# A nanobody against a Calditrichota STAS domain protein

The target was a STAS domain-containing protein from a Calditrichota bacterium: MEYRSEVKDGILHIHISGNIIFEETADFSRYLDSLLTEEFSAAVLNFSGVTGITSSAIGAVIDFHQKLTAKGRTMRIEGMSEKAYSVFKYFKLDQLFPIER

The starting binder was a 126-residue nanobody: QVQLVESGGGLVQAGDSLRLSCAASGRTSDISEMAWFRQAPGKEREFVAAIFWKGDFTYYADSVRGRFTISKDNAKNTVNLRMNSLKSEDTAIYYCAAIPRGIFTRSYKEENYDYWGQGTQVTVSS

Computed backbone of the complex, before any changes:
Amino acid sequence: MEYRSEVKDGILHIHISGNIIFEETADFSRYLDSLLTEEFSAAVLNFSGVTGITSSAIGAVIDFHQKLTAKGRTMRIEGMSEKAYSVFKYFKLDQLFPIER
Amino acid sequence: QVQLVESGGGLVQAGDSLRLSCAASGRTSDISEMAWFRQAPGKEREFVAAIFWKGDFTYYADSVRGRFTISKDNAKNTVNLRMNSLKSEDTAIYYCAAIPRGIFTRSYKEENYDYWGQGTQVTVSS
């Protein structure tokens, strides 16, 4: 797994690459949480490099969204594969935050 | 510009501990993340450990996990590498490196790092 993030004009851009398997979920959660101390009003998660995602990794994204919302921040996802999008839509996550393919 | 200077290298016995230090100077507000890399004779330079300059995120190469600890002292603008249970395989030149402000990675790739120190030699005799 590789993560790269940048704060630009008050927006946190998070680029995620690789296969987010169960064993990587704790590391993924810690990485996301570490960014909460930065100054931004919105987060954009770019999934274009994601080759696979597990239910535990989806849980980490939901938890991050809840933490952002608690601080009055917004979140959206972009670059999501059709396969991953179908999973997120099945769990109605597109009703919690915008998801762009 | 950011300047990085490593210290604390030396000759030790297998099983010993050693502490490396990296002092950052210049525009240290431009640092987001710092790391240690190492290069053994005849080998490619490899990632060892990294730490976010602000916040609590750390990550390690599998070969050193559980033996090495990266830490920071922002008041002194330093990053330290505590190396326990040293092995002959840990013999290398150890380099401090930094990523500029606003960029936060979890990656083993040296091309993400803009600032580099000159290195400090660690030799572990068996």

The site combined the target's N-terminal strand, Glu2 to Val7, with a helical face running from Glu24 to Leu35 and the loop residues Thr37 and Glu38. The nanobody's CDR3 paired with the strand through backbone hydrogen bonds, while its CDR2 lay against the helix. Numbering is sequential along each chain, with no antibody scheme; here, residues numbered up to 38 are the target's and those from 52 onward are the binder's.

Every structure and outcome below was computed, and none was tested experimentally. Each round altered the best design so far, called the parent.

## The helix face and the strand edge

Round 1 changed phenylalanine 57 to leucine, glycine 102 to arginine and asparagine 112 to histidine. Phe57 had rested against the target's Asp27, Arg30, Tyr31 and Ser34, Gly102 had made a backbone hydrogen bond with Val7, and Asn112 had grazed Arg4. Predicted affinity was far lower, and the variant could not be placed reliably. A long arginine may have crowded the strand pairing, though any of the substitutions could have been responsible.

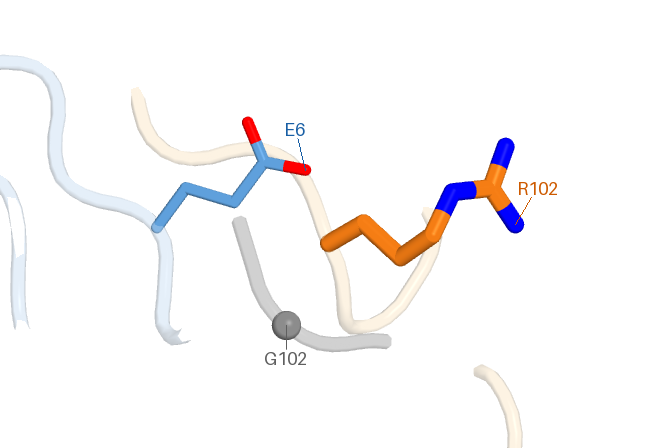
Glycine 102 to arginine, overlaid on the parent's pose near target Glu6, with the old side chain gray, the new one orange and the target blue, as in the other close-ups. Only one of the repeated predictions is pictured each time, with dashes for its possible hydrogen bonds; the description keeps to bonds found in a majority of the models.

Round 2 took phenylalanine 57 to asparagine, threonine 105 to isoleucine and arginine 106 to glutamate. Phe57 had covered the helix, and Thr105 had brushed Tyr3, Arg4 and Tyr31. Arg106 had hydrogen-bonded to the backbones of Met1 and Tyr3, lain against Tyr3 and Tyr31, and formed a salt bridge with Asp27. The variant underperformed badly in silico, with no dependable pose. Putting a negative charge opposite the target's Asp27 was one plausible cause.

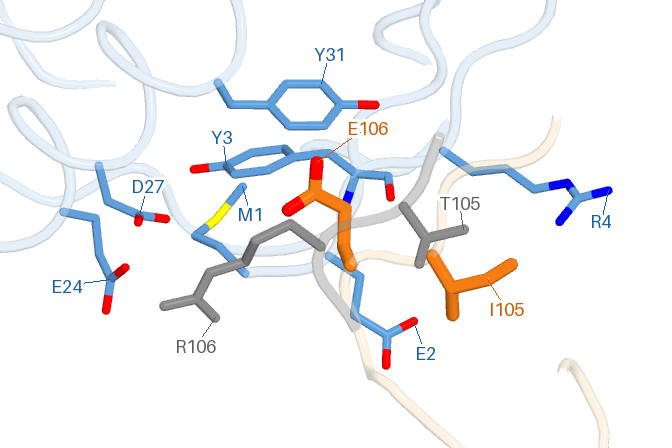
Arginine 106 to glutamate and threonine 105 to isoleucine, overlaid on the parent's pose near target Tyr3, Arg4, Asp27 and Tyr31.

In round 3, phenylalanine 57 went to valine and serine 107 to lysine, replacing the ring on the helix and a hydrogen-bond partner of the target's Glu2. The pair was predicted to be strongly deleterious, and the binding mode became uncertain. Lysine might in principle complement Glu2, but valine probably covered too little of the helix.

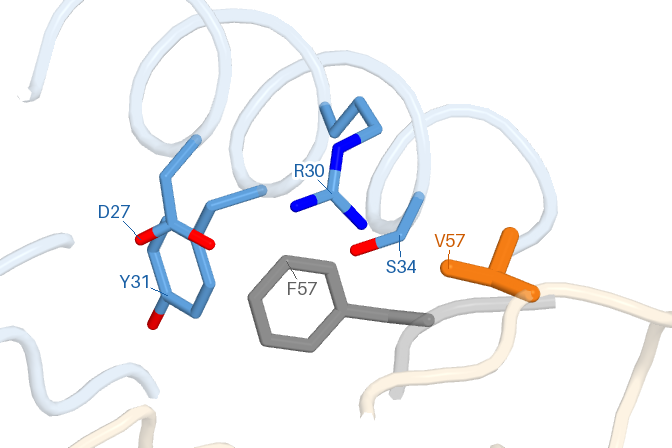
Phenylalanine 57 to valine, with target Asp27, Arg30, Tyr31 and Ser34.

Round 4 combined phenylalanine 57 to leucine, on the helix, with phenylalanine 104 to serine. Phe104 had nestled against the target's Ser5, Leu35 and Glu38, with its backbone hydrogen-bonded to Ser5 and Tyr31. This design came out far behind in the prediction and lacked a convincing pose. Removing both rings presumably sacrificed much buried surface, so the parent stayed unchanged.

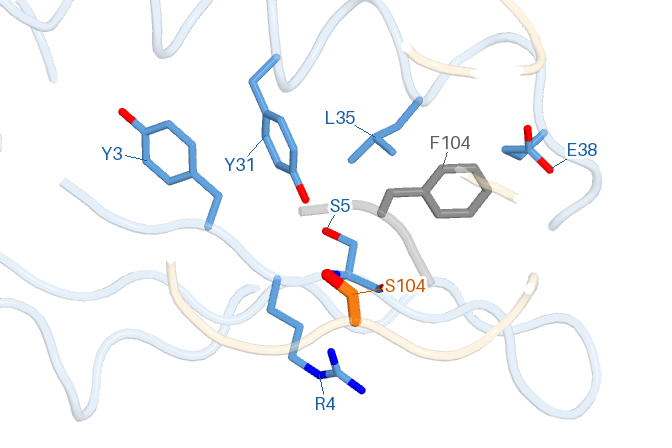
Phenylalanine 104 to serine, overlaid on the parent's pose near target Ser5, Tyr31, Leu35 and Glu38.

## CDR3 side chains beside Arg4

Round 5 changed only isoleucine 103 to leucine, at a position that had lightly touched the target's Arg4 and Ser5. Predicted affinity was lower. Leu103 did settle against Arg4 and Glu6, but the binder's Lys109 lost its packing against Glu2. Isoleucine, being branched at the beta carbon, may have held the extended backbone better.

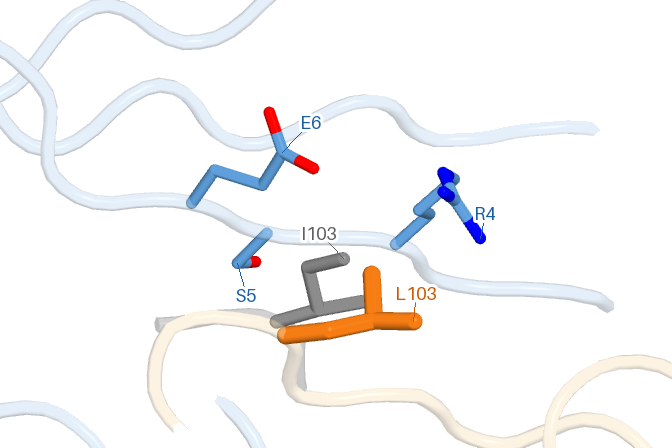
Isoleucine 103 to leucine, with target Arg4, Ser5 and Glu6.

Round 6 replaced another residue on its own, threonine 105 to tyrosine, where contact with the target's Tyr3, Arg4 and Tyr31 had been marginal. The substitution was predicted to be very harmful, and no trustworthy complex emerged. The likely reading was that this position, though loosely engaged, had no room for an aromatic ring.

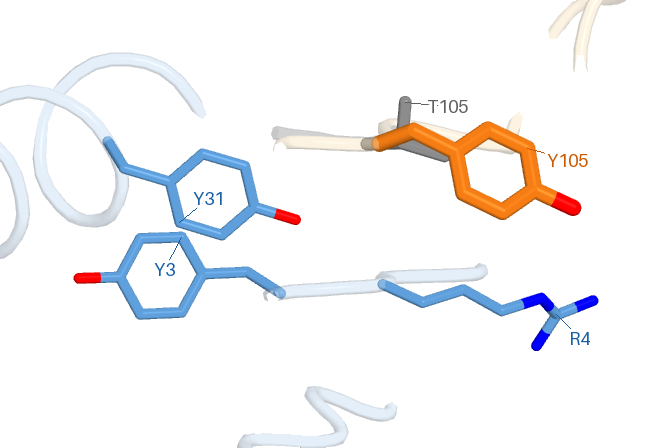
Threonine 105 to tyrosine, with target Tyr3, Arg4 and Tyr31.

## CDR2 on the helix and CDR3 along the strand

Round 7 paired glycine 55 to serine with phenylalanine 57 to tyrosine. Gly55 had made no consistent contact, while Phe57 had spanned the target's Asp27, Arg30, Tyr31 and Ser34. The variant outperformed the parent by a wide margin in silico and replaced it. Tyr57 kept the ring's contacts and added a hydrogen bond to Asp27, and Ser55 leaned against Ser34. Small polar additions seemed to suit this partly polar helix face, although the two contributions could not be separated.

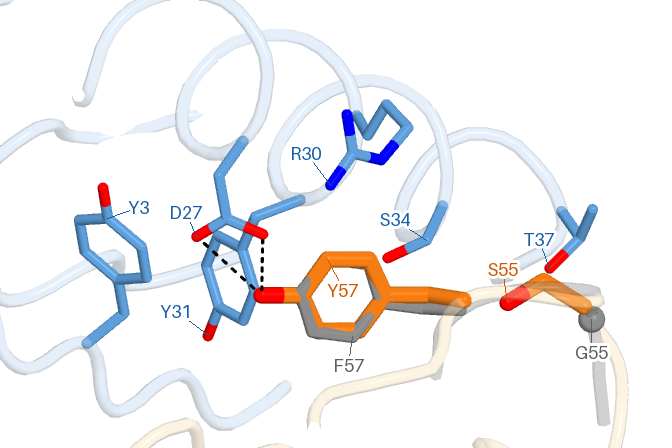
Phenylalanine 57 to tyrosine and glycine 55 to serine, with target Asp27, Arg30, Tyr31 and Ser34.

On that new parent, round 8 changed phenylalanine 52 to leucine and serine 55 to aspartate. Both had touched the target's Ser34, and Phe52 had also met Tyr31. Predicted affinity fell sharply, leaving no reliable placement. Leucine may have matched Tyr31 less well than a flat ring, and a charge against the helix may have been costly to shield from water.

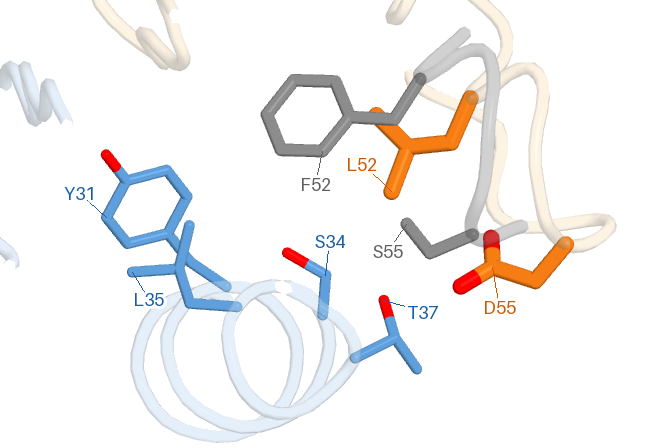
Phenylalanine 52 to leucine and serine 55 to aspartate, with target Tyr31, Ser34, Leu35 and Thr37.

Round 9 brought lysine 54 to glutamate, isoleucine 103 to tryptophan and serine 107 to asparagine. Lys54 had skimmed the target's Thr37 and Glu38, Ile103 had skimmed Arg4 through Glu6, and Ser107 had sat against Glu2. Together the substitutions were predicted to be highly deleterious, and the pose was unresolved. Repulsion from Glu38 and excess bulk beside the strand were both reasonable suspects.

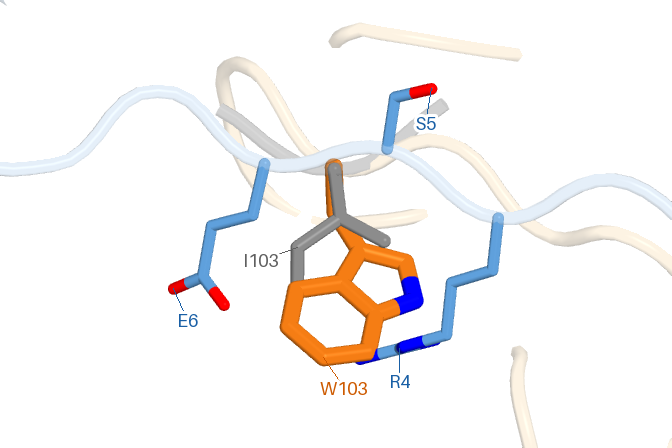
Isoleucine 103 to tryptophan, overlaid on the parent's pose near target Arg4, Ser5 and Glu6.

Round 10 changed phenylalanine 104 to arginine and arginine 106 to tyrosine. Besides pairing with the strand, these residues had supplied the ring against the target's Leu35 and the salt bridge to Asp27. The design finished well behind the parent in the prediction, without a credible docking position. It probably put charge where a hydrophobic group fitted while removing charge where it was useful.

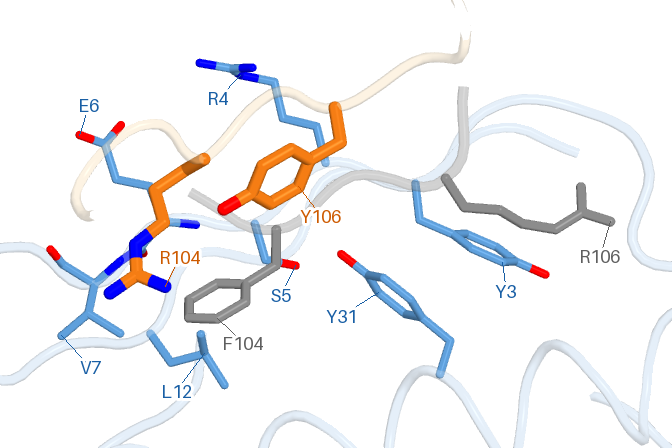
Arginine 106 to tyrosine and phenylalanine 104 to arginine, overlaid on the parent's pose near target Tyr3, Ser5, Val7 and Tyr31.

Round 11 made the single substitution phenylalanine 52 to tyrosine, on the ring that met the target's Tyr31 and Ser34. It underperformed in silico. Tyr52 touched the same residues, so the contacts did not explain the loss. Unlike Tyr57, it gained no hydrogen bond to the target, and its hydroxyl may have been an uncompensated burden.

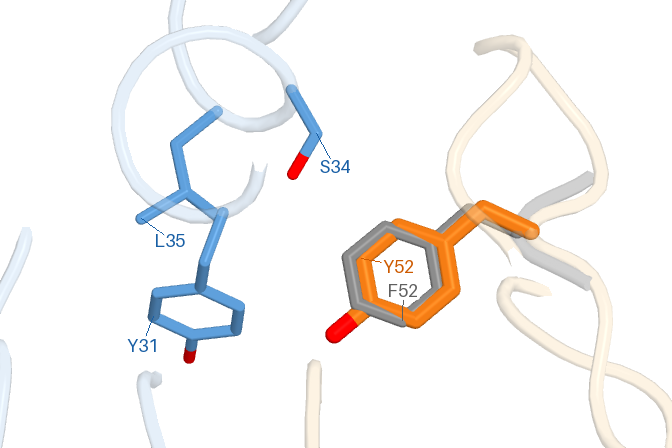
Phenylalanine 52 to tyrosine, with target Tyr31, Ser34 and Leu35.

In round 12, tyrosine 57 went to glycine, phenylalanine 104 to serine and threonine 105 to tryptophan. Tyr57 had covered the helix and bonded to Asp27, Phe104 had reached Leu35 and Glu38, and Thr105 now rested on Arg4. Predicted affinity was much lower, with no well-defined complex. The variant lost two interface rings and added one where tyrosine alone had fared poorly, so several causes were plausible.

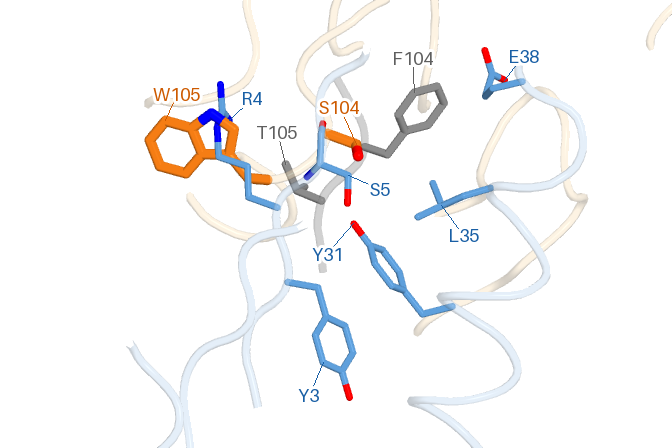
Phenylalanine 104 to serine and threonine 105 to tryptophan, overlaid on the parent's pose near target Arg4, Ser5, Tyr31 and Leu35.

Round 13 changed phenylalanine 52 to threonine, tyrosine 57 to glutamate and threonine 105 to tyrosine. The two rings had shared the target's Tyr31 and Ser34, and Thr105 had contacted Arg4. The combination was predicted to be severely harmful, and its pose could not be trusted. Tyr105 might have sufficed to explain this, but the variant also stripped aromatic cover from the helix and likely brought an acid near Asp27.

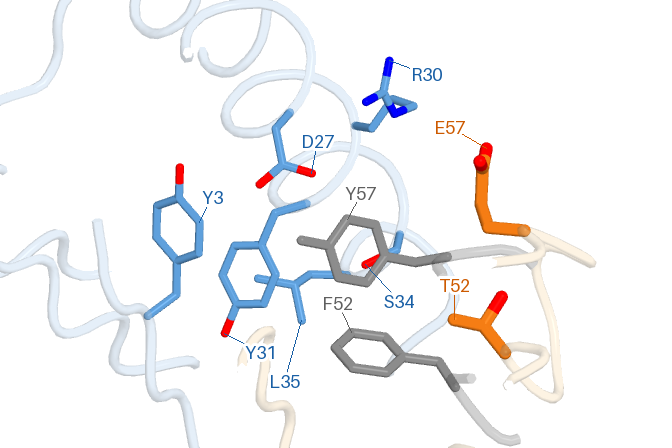
Tyrosine 57 to glutamate and phenylalanine 52 to threonine, with target Asp27, Arg30, Tyr31 and Ser34.

## The base of CDR3 and the target's N-terminus

Round 14 took isoleucine 99 to threonine, at a position with no persistent target contact. This was predicted to be beneficial, and the variant became the parent. Thr99 also stayed clear of the target, but the binder's Asn112 gained a hydrogen bond to Arg4, while Phe104 lost its packing against Ser5. The effect was presumably indirect, perhaps a shift in how CDR3 sat.

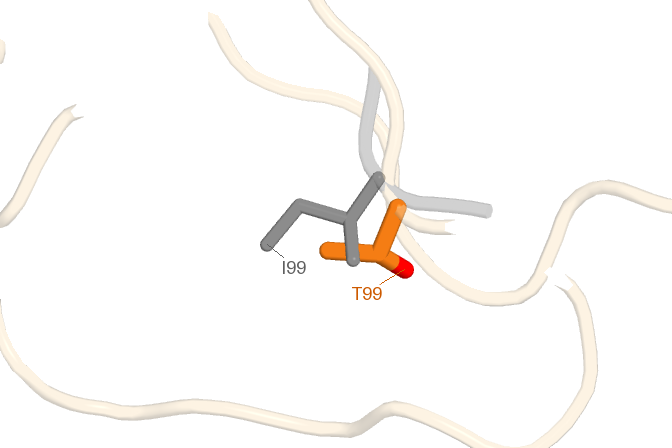
Isoleucine 99 to threonine, with no target residue near enough to be drawn.

Round 15 combined threonine 58 to valine, arginine 106 to leucine and serine 107 to glycine. Thr58 had only grazed the target's Arg30, and Ser107 had grazed Glu2 and Tyr3, whereas Arg106 had engaged Met1, Tyr3, Asp27 and Tyr31. The variant underperformed heavily in silico and found no secure pose. Leucine could not form the salt bridge, and glycine may have loosened the loop.

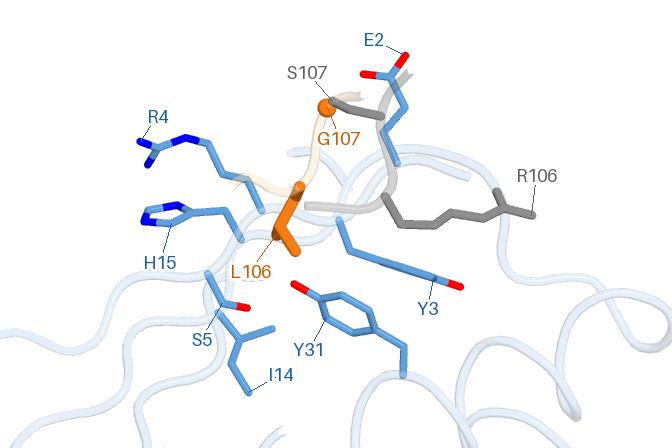
Arginine 106 to leucine and serine 107 to glycine, overlaid on the parent's pose near target Glu2, Tyr3 and Tyr31.

Round 16 changed arginine 106 to phenylalanine and asparagine 112 to tryptophan, replacing the partners of the target's Asp27 and Arg4. The prediction put it far behind, with its placement in doubt. Large hydrophobic rings apparently could not stand in for those polar interactions.

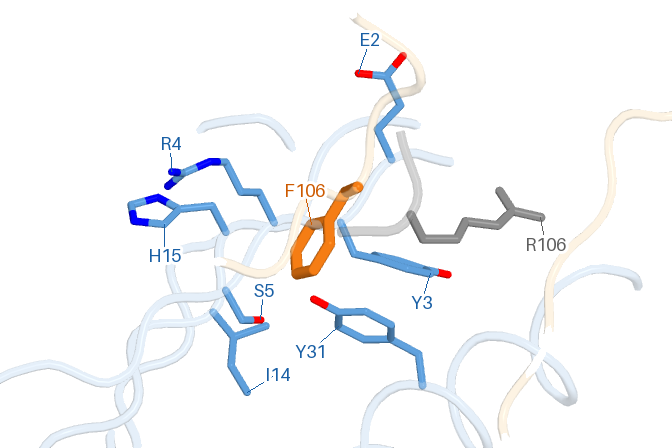
Arginine 106 to phenylalanine, overlaid on the parent's pose near target Tyr3, Arg4 and Tyr31.

## The Thr37–Glu38 loop and the strand

Round 17 changed tryptophan 53 to leucine, lysine 54 to arginine and threonine 105 to valine. Trp53 had lacked a regular target contact, Lys54 had brushed Thr37 and Glu38, and Thr105 had brushed Tyr3, Arg4 and Tyr31. Predicted affinity was higher, and all three were kept. Arg54 formed a salt bridge with Glu38 and a backbone hydrogen bond with Thr37, Val105 lay against Arg4, and Leu53 remained off the interface. Arginine's reach and valine's threonine-like shape may both have helped, but no substitution was tested alone.

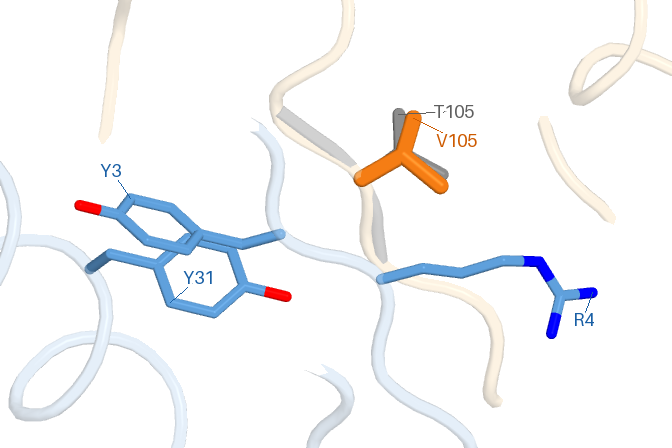
Threonine 105 to valine, with target Tyr3, Arg4 and Tyr31.

## The interface as a whole

The best design came from round 17 and carried Leu53, Arg54, Ser55, Tyr57, Thr99 and Val105. Its interface was confidently modelled, and its predicted affinity was far higher than the starting nanobody's.

Its sequence was: QVQLVESGGGLVQAGDSLRLSCAASGRTSDISEMAWFRQAPGKEREFVAAIFLRSDYTYYADSVRGRFTISKDNAKNTVNLRMNSLKSEDTAIYYCAATPRGIFVRSYKEENYDYWGQGTQVTVSS

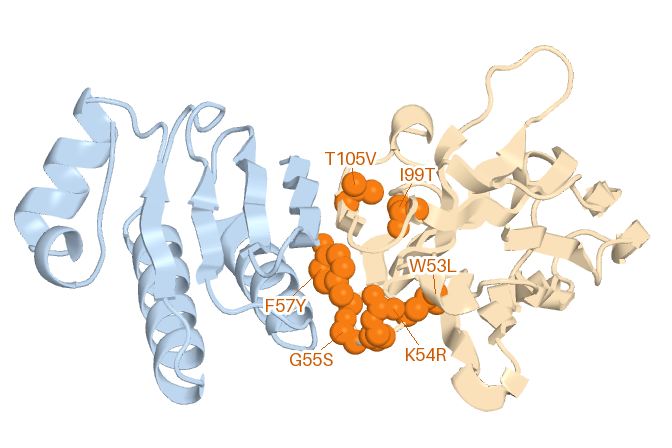
The final complex, with the target pale blue, the binder pale orange and the side chains that differ from the start as orange spheres.

Along the target's strand, the predictions favored a CDR3 that paired its backbone through Gly102, Phe104 and Arg106 with Val7, Ser5 and Tyr3. Phe104 supplied a hydrophobic ring against Leu35, and Arg106 a positive charge for Asp27. Between these, compact beta-branched side chains did best: isoleucine at 103, and threonine or valine at 105.

On the helix, they favored phenylalanine at binder position 52, tyrosine at 57 to cover the surface and bond to Asp27, and a small serine at 55. At the edges, the best design met the target's Glu38 with Arg54, Glu2 with Lys109 and Arg4 with Asn112, while Thr99 appeared to help from outside the interface.

The clearest things to avoid, each predicted to be harmful on its own, were tyrosine at 105, tyrosine at 52 and leucine at 103. The predictions also went against removing the rings at 52, 57 or 104, replacing Arg106, and placing acids near the target's Asp27 or Glu38, although that evidence came only from combined substitutions.